The binder, an antibody Fv, covers a patch of strands, loops and adjoining helix on a putative pterin-4-alpha-carbinolamine dehydratase from a Nitriliruptorales bacterium. This surface mixes acidic side chains with nonpolar ones.

Target: MTDELNPDALHKALNELNGWSGTKDGIHKTYRFTDADLARAFVDRVSTLADQMNHHPDVSVDGGTVELLLVTHSAGGVTQKDLDLATRIDTGEAHGDANPDNPAAGRGDA

Starting design: VH: EVQLVESGGGLVRPGRSLRLSCTVSGFGFRYFFPSWVRQAPGKGLEWISFITSKPNGGTKEYAASVKGRFTISRDDSKNIAYLQMNSLKTEDTAVYYCTRQKRSLLRRSLKYILDVWGQGTTVTVSS VL: DIQMTQSPSSLSASVGDRVTITCRTSQDIGYGVAWYQQKPGKAPKLLIFDADTLQTGVPSRFSGSGSGTVFTLTISSLQPEDFAAYYCQQIVTVRATFGQGTRLEIK

Folding the sequences together gives this model.
Amino acid sequence: MTDELNPDALHKALNELNGWSGTKDGIHKTYRFTDADLARAFVDRVSTLADQMNHHPDVSVDGGTVELLLVTHSAGGVTQKDLDLATRIDTGEAHGDANPDNPAAGRGDA
Amino acid sequence: EVQLVESGGGLVRPGRSLRLSCTVSGFGFRYFFPSWVRQAPGKGLEWISFITSKPNGGTKEYAASVKGRFTISRDDSKNIAYLQMNSLKTEDTAVYYCTRQKRSLLRRSLKYILDVWGQGTTVTVSS
Amino acid sequence: DIQMTQSPSSLSASVGDRVTITCRTSQDIGYGVAWYQQKPGKAPKLLIFDADTLQTGVPSRFSGSGSGTVFTLTISSLQPEDFAAYYCQQIVTVRATFGQGTRLEIK
Repeated sequence: MTDELNPDALHKALNELNGWSGTKDGIHKTYRFTDADLARAFVDRVSTLADQMNHHPDVSVDGGTVELLLVTHSAGGVTQKDLDLATRIDTGEAHGDANPDNPAAGRGDA
Repeated sequence: EVQLVESGGGLVRPGRSLRLSCTVSGFGFRYFFPSWVRQAPGKGLEWISFITSKPNGGTKEYAASVKGRFTISRDDSKNIAYLQMNSLKTEDTAVYYCTRQKRSLLRRSLKYILDVWGQGTTVTVSS
Repeated sequence: DIQMTQSPSSLSASVGDRVTITCRTSQDIGYGVAWYQQKPGKAPKLLIFDADTLQTGVPSRFSGSGSGTVFTLTISSLQPEDFAAYYCQQIVTVRATFGQGTRLEIK
């Protein structure tokens, strides 16, 4: 018994997300910010969302670059919890635009 | 920029205990997976311990050579990882490195990369 | 545990030489190899991961190749700062396993 998504459901869900890719073994997205303070603010917002959901990503930070990896290790793969967290990040609750020309730093900061 | 600084090394007699500290500067320690790697004089590198982030369960792993004698732990409020070394033996003499073990999805599988290293702290176990 | 065997254990070369270091694994690990450089008295430094991906800031004269059970590190034109020890490591499990190392010395 597993909470893992079948491959067709995962592929459909990835098509509905913005910039996430991967397989049943994990989904990932990289965010690029113009400086490290923006990356910190983003990680803090993601951490807050993850606390609210009691479901956390793997996070790697190098300068202004943040890599997120979502997988439910206890289930052995990607589950709906992973997709739900990705969706909340994409809808701007923690989202910051990594493009240096975008005047909005994050949709959830208002 | 992430930096790791080890401390707590020294000269101890066999059978005694020592605690090493790894102080992590920069941000992101909450999601950090600290790992310890040691190097005996004139020898190669030996991984000895690893701890996941607290959101990932704080799960600990040990090499067979140290299991039951060494304990890894973390204090996220201080950004410090610890290695408690009990029942030290002369063969535990080494430079001990703290390192970040980064988990990444590469070519469709999880990989575990030691990408940031401290300078090391020397432990000498001698009568 | 996955065993890693490096060859040669030491080698002498001159500035400008091309050198190759080989790592063999006890089982198929796909592309799951990293390479490290260690200068005397210093910590290891990551050079290459996942067989052939250069770590940020590593000079392009370093390259990696291989898959399965045989992997190579190549330095295309040695510089004075490249004389060091080199280690391969499997990155497919949390329980890292290193090769025994290769000492690269100036001739």

Numbering is sequential along each chain. Every structure and binding change here is computed from modelled interfaces, not measured.

## Variant 1

Problem: Heavy-chain R108 rests against target T23, while light-chain T53 makes no lasting contact. Assess whether R108G with T53S damages predicted binding.

Solution: It doesn't; predicted binding improves, and this becomes the working design. G108 hydrogen-bonds to T23 through its backbone, and S53 stays clear. Losing the side chain may let the loop approach, though neither mutation is tested alone.

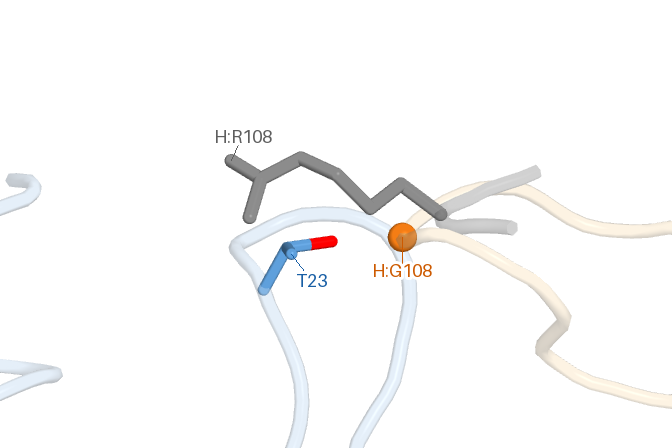
Heavy-chain R108G beside target T23, with the old side chain gray, the new orange and target residues blue. Only one of the repeated predictions is pictured each time, with dashes for its possible hydrogen bonds; some don't hold up in repeat predictions, and the text doesn't count them.

## Variant 2

Problem: Heavy-chain Y31 hydrogen-bonds to target S47 and lies against S47, H56 and V59. Heavy-chain P55 also touches H56. Hypothetically, would Y31S with P55Y make binding worse or better?

Solution: Far worse, the model predicts, and it cannot place the antibody reliably. Serine probably cannot replace tyrosine's reach, while a ring at 55 may crowd H56.

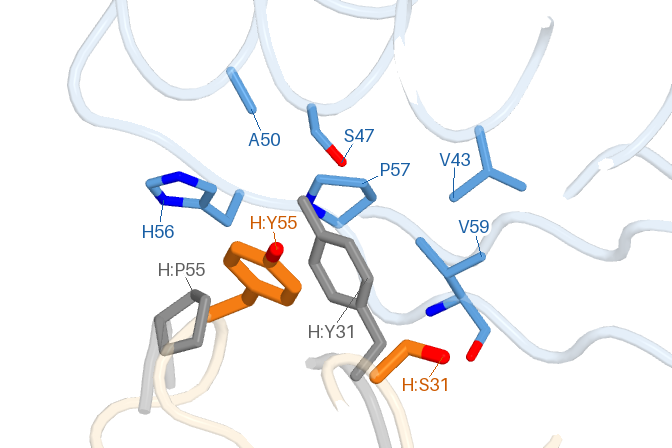
Heavy-chain Y31S and P55Y, overlaid on the earlier pose, near target S47, H56 and V59.

## Variant 3

Problem: Heavy-chain L110 contacts target L69, and heavy-chain Y31 sits against target S47, H56 and V59. True or false: relative to the working design, Y31W with L110A would favor predicted binding.

Solution: False; it would strongly disfavor predicted binding, leaving the pose uncertain. Tryptophan is aromatic but bulkier and lacks the hydroxyl, and alanine may fall short of L69.

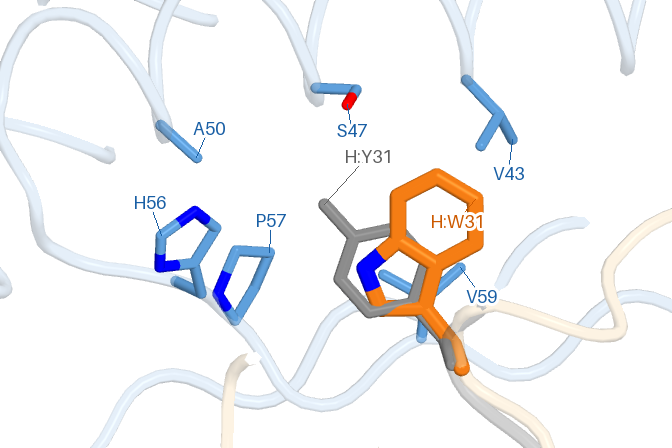
Heavy-chain Y31W near target S47, H56 and V59.

## Variant 4

Problem: Heavy-chain F27 nestles among target A39, R40, V43 and V61, near heavy-chain Y31 on target S47 and V59. Assess whether F27L with Y31D damages predicted binding.

Solution: It does; predicted binding suffers badly, and no dependable pose emerges. Both rings are gone, and aspartate probably suits this acidic surface poorly.

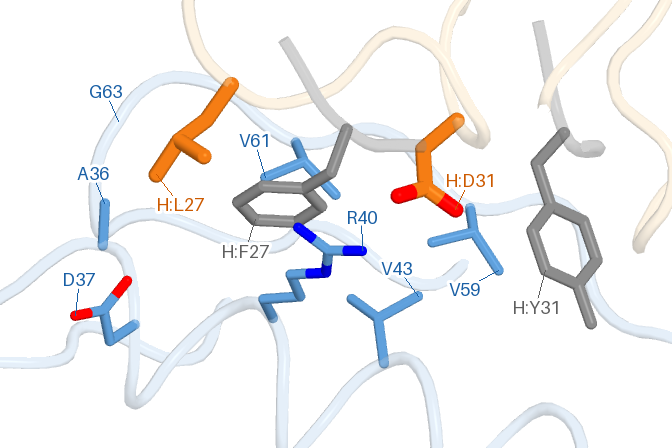
Heavy-chain Y31D and F27L near target R40, V43, V59 and V61.

## Variant 5

Problem: Heavy-chain K102 touches target S60 and forms a salt bridge with E67, while heavy-chain F27 covers the patch around target V43. Would F27L with K102S make binding worse or better?

Solution: Far worse in the prediction, with the placement unresolved. Serine cannot supply the salt bridge, and leucine may underfill the patch. F27L recurs, but never alone.

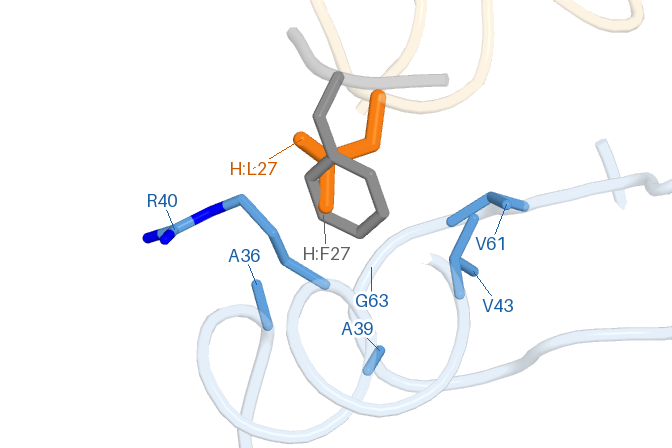
Heavy-chain F27L near target A39, R40, V43 and V61.

## Variant 6

Problem: Heavy-chain R30 pairs with target D51, and heavy-chain L105 lies across target D25, G26 and H28. True or false: R30N with L105Q would favor predicted binding.

Solution: False; predicted binding falls sharply, and no pose is trustworthy. Neutralizing the arginine or making the leucine polar could each be responsible.

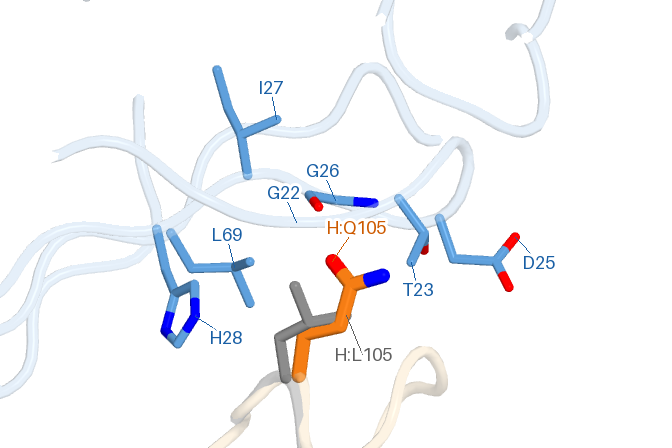
Heavy-chain L105Q, overlaid on the earlier pose, near target D25, G26 and H28.

## Variant 7

Problem: Heavy-chain F27 and L110 make nonpolar contacts around target V43 and L69, respectively. Assess whether F27D with L110K damages predicted binding.

Solution: It does, severely, and the model settles on no clear arrangement. Burying charges against nonpolar side chains is probably costly, because they must give up water.

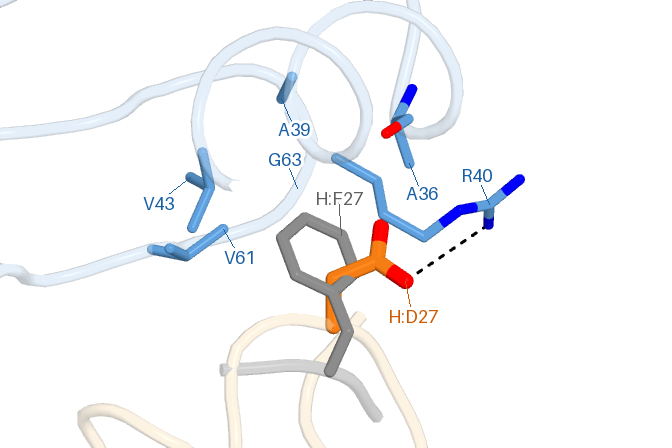
Heavy-chain F27D near target R40, V43 and V61.

## Variant 8

Problem: Heavy-chain N56 hydrogen-bonds to target D58, while heavy-chain S109 has no stable partner. Would N56K with S109R make binding worse or better?

Solution: Better, as modelled, and both mutations join the working design. K56 forms a salt bridge with target D58 and a hydrogen bond to the H56 backbone. R109 grazes target D25, and heavy-chain Y31 gains contact with target V43. Added positive charge plausibly complements the aspartates.

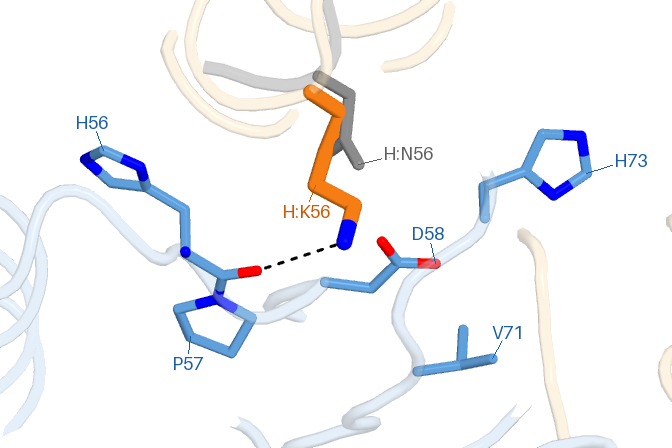
Heavy-chain N56K near target H56 and D58.

## Variant 9

Problem: Heavy-chain F32 makes no lasting contact, and heavy-chain L110 touches target L69. True or false: F32L with L110I would favor predicted binding.

Solution: True, and both enter the working design. L32 stays off the target, and I110 keeps the L69 contact. Heavy-chain Y31 and F33 now rest against target S47 and D58, respectively, suggesting that the loops settle differently.

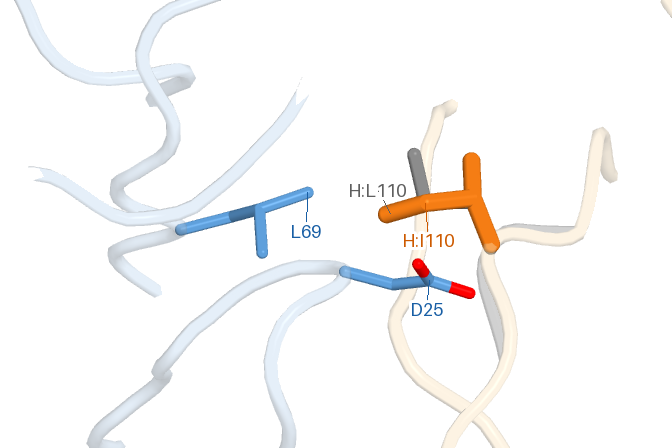
Heavy-chain L110I near target D25 and L69.

## Variant 10

Problem: Heavy-chain F33 lies against target D58, and heavy-chain S104 brushes target E67. Assess whether F33H with S104A damages predicted binding.

Solution: It doesn't; predicted binding is about the same, so the working design stands. H33 hydrogen-bonds to D58, and A104 skims target L69. Other contacts appear, but heavy-chain R103 loses its salt bridge to D58, so gains and losses may cancel.

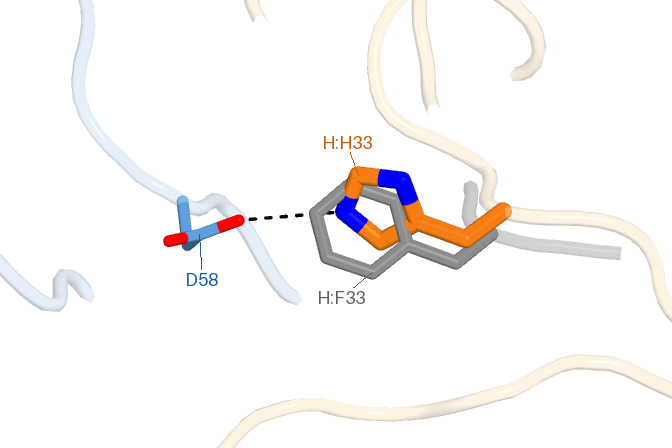
Heavy-chain F33H beside target D58.

## Variant 11

Problem: Neither heavy-chain Q101 nor Y112 holds the target. Would Q101I with Y112A make binding worse or better?

Solution: Neither, to judge by the prediction, and the mutations are set aside. Both positions stay off the target, which may explain the tolerance. Elsewhere contacts shuffle: heavy-chain R30 gains a hydrogen bond to target S47, while heavy-chain K56 loses its salt bridge to target D58.

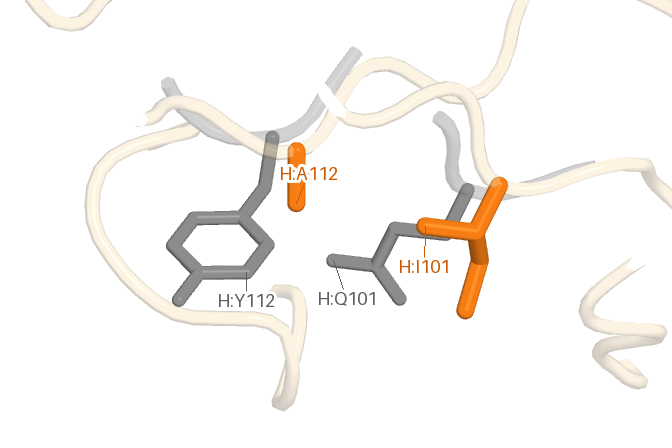
Heavy-chain Q101I and Y112A, with no target residue close enough to draw.

## Variant 12

Problem: Heavy-chain L114, like Y112, lacks a regular target contact. True or false: Y112A with L114M would favor predicted binding.

Solution: False; predicted binding drops steeply, and the pose becomes unreliable. Contacts do not explain this. Since Y112A was tolerated alongside Q101I, L114M or the combination may disturb the loop's shape.

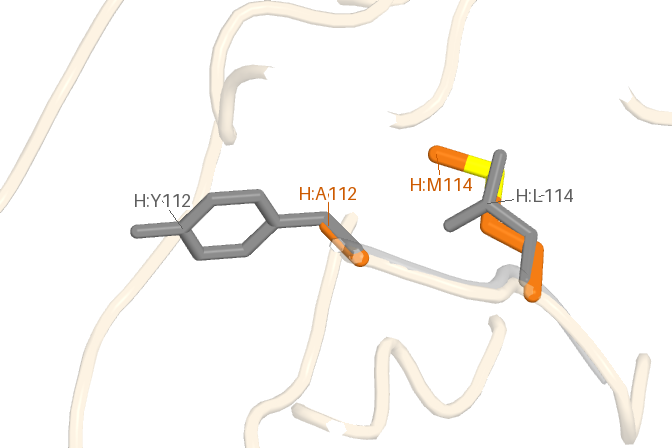
Heavy-chain Y112A and L114M, overlaid on the earlier pose, with no target residue close enough to draw.

## Variant 13

Problem: Heavy-chain K56 engages target H56 and D58, and the backbone of heavy-chain G108 bonds to target T23. Assess whether K56N with G108K damages predicted binding.

Solution: It does; predicted binding suffers. N56 keeps only a hydrogen bond to D58, and K108 leans on T23 without the backbone bond. This gives up contacts gained in earlier improvements, suggesting that positive charge helps only where it finds a partner.

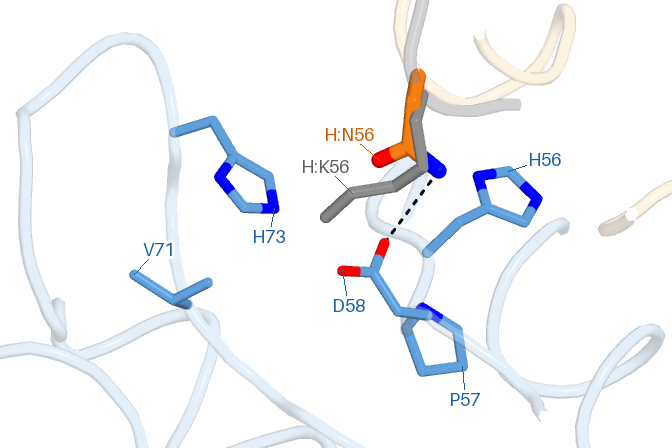
Heavy-chain K56N near target H56 and D58.

## Variant 14

Problem: Heavy-chain P55 touches target H56, and heavy-chain R109 now forms a salt bridge with target D25. Would P55I with R109Y make binding worse or better?

Solution: Worse, by prediction. I55 still touches H56, but Y109 only brushes D25, and heavy-chain Y31 no longer rests on target S47. The lost charge pair is a plausible cause, as is losing proline's rigidity.

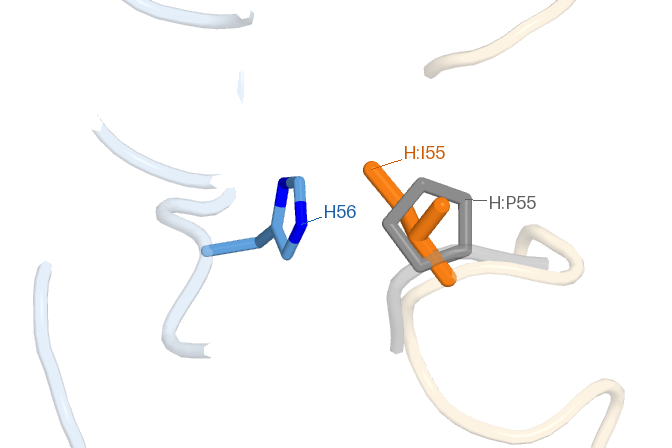
Heavy-chain P55I beside target H56.

## Variant 15

Problem: Heavy-chain R30 and R100 form salt bridges with target D51 and D62, respectively. True or false: R30N with R100L would favor predicted binding.

Solution: False; it would greatly disfavor predicted binding. Neither replacement holds the target, the antibody shifts, and heavy-chain K102 loses target S60 and E67. The arginines probably help fix the orientation.

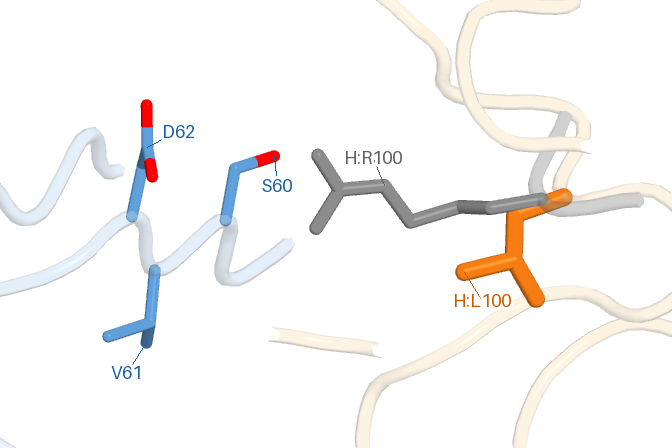
Heavy-chain R100L near target S60, V61 and D62.

## What the target wants

The best design is variant 9, carrying heavy-chain F32L, N56K, R108G, S109R and L110I with light-chain T53S. Its interface is confidently modelled, and its predicted binding is far better than at the start.

Final design: VH: EVQLVESGGGLVRPGRSLRLSCTVSGFGFRYLFPSWVRQAPGKGLEWISFITSKPKGGTKEYAASVKGRFTISRDDSKNIAYLQMNSLKTEDTAVYYCTRQKRSLLRGRIKYILDVWGQGTTVTVSS VL: DIQMTQSPSSLSASVGDRVTITCRTSQDIGYGVAWYQQKPGKAPKLLIFDADSLQTGVPSRFSGSGSGTVFTLTISSLQPEDFAAYYCQQIVTVRATFGQGTRLEIK

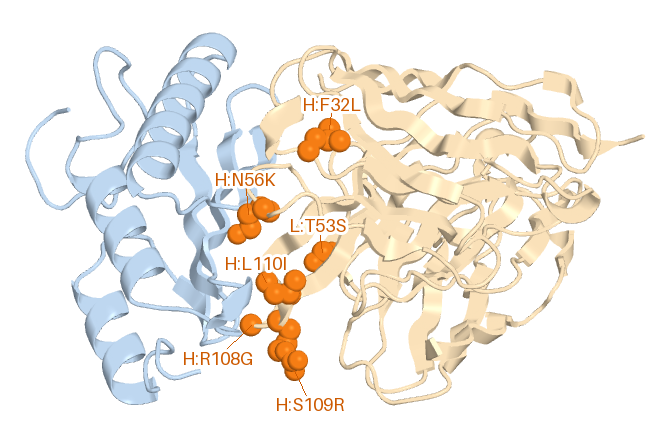
The final complex, with the target pale blue, the binder pale orange and mutated side chains as orange spheres.

The heavy chain carries the interface, though paired mutations leave each residue's share uncertain. The predictions favor positive side chains facing the target's acids: R30 to D51, K56 and R103 to D58, R100 to D62, K102 to E67, and R109 to D25.

They also favor heavy-chain F27 against target V43 and V61, and Y31 against S47 and V59. Along the rest of the patch, heavy-chain P55 suits target H56, L105 suits H28, I110 suits L69, and glycine at 108 offers its backbone to T23.

The predictions argue against removing those positive charges, replacing the rings at heavy-chain 27 and 31, or making the nonpolar contacts polar. Even positions off the target, such as heavy-chain L114, deserve caution.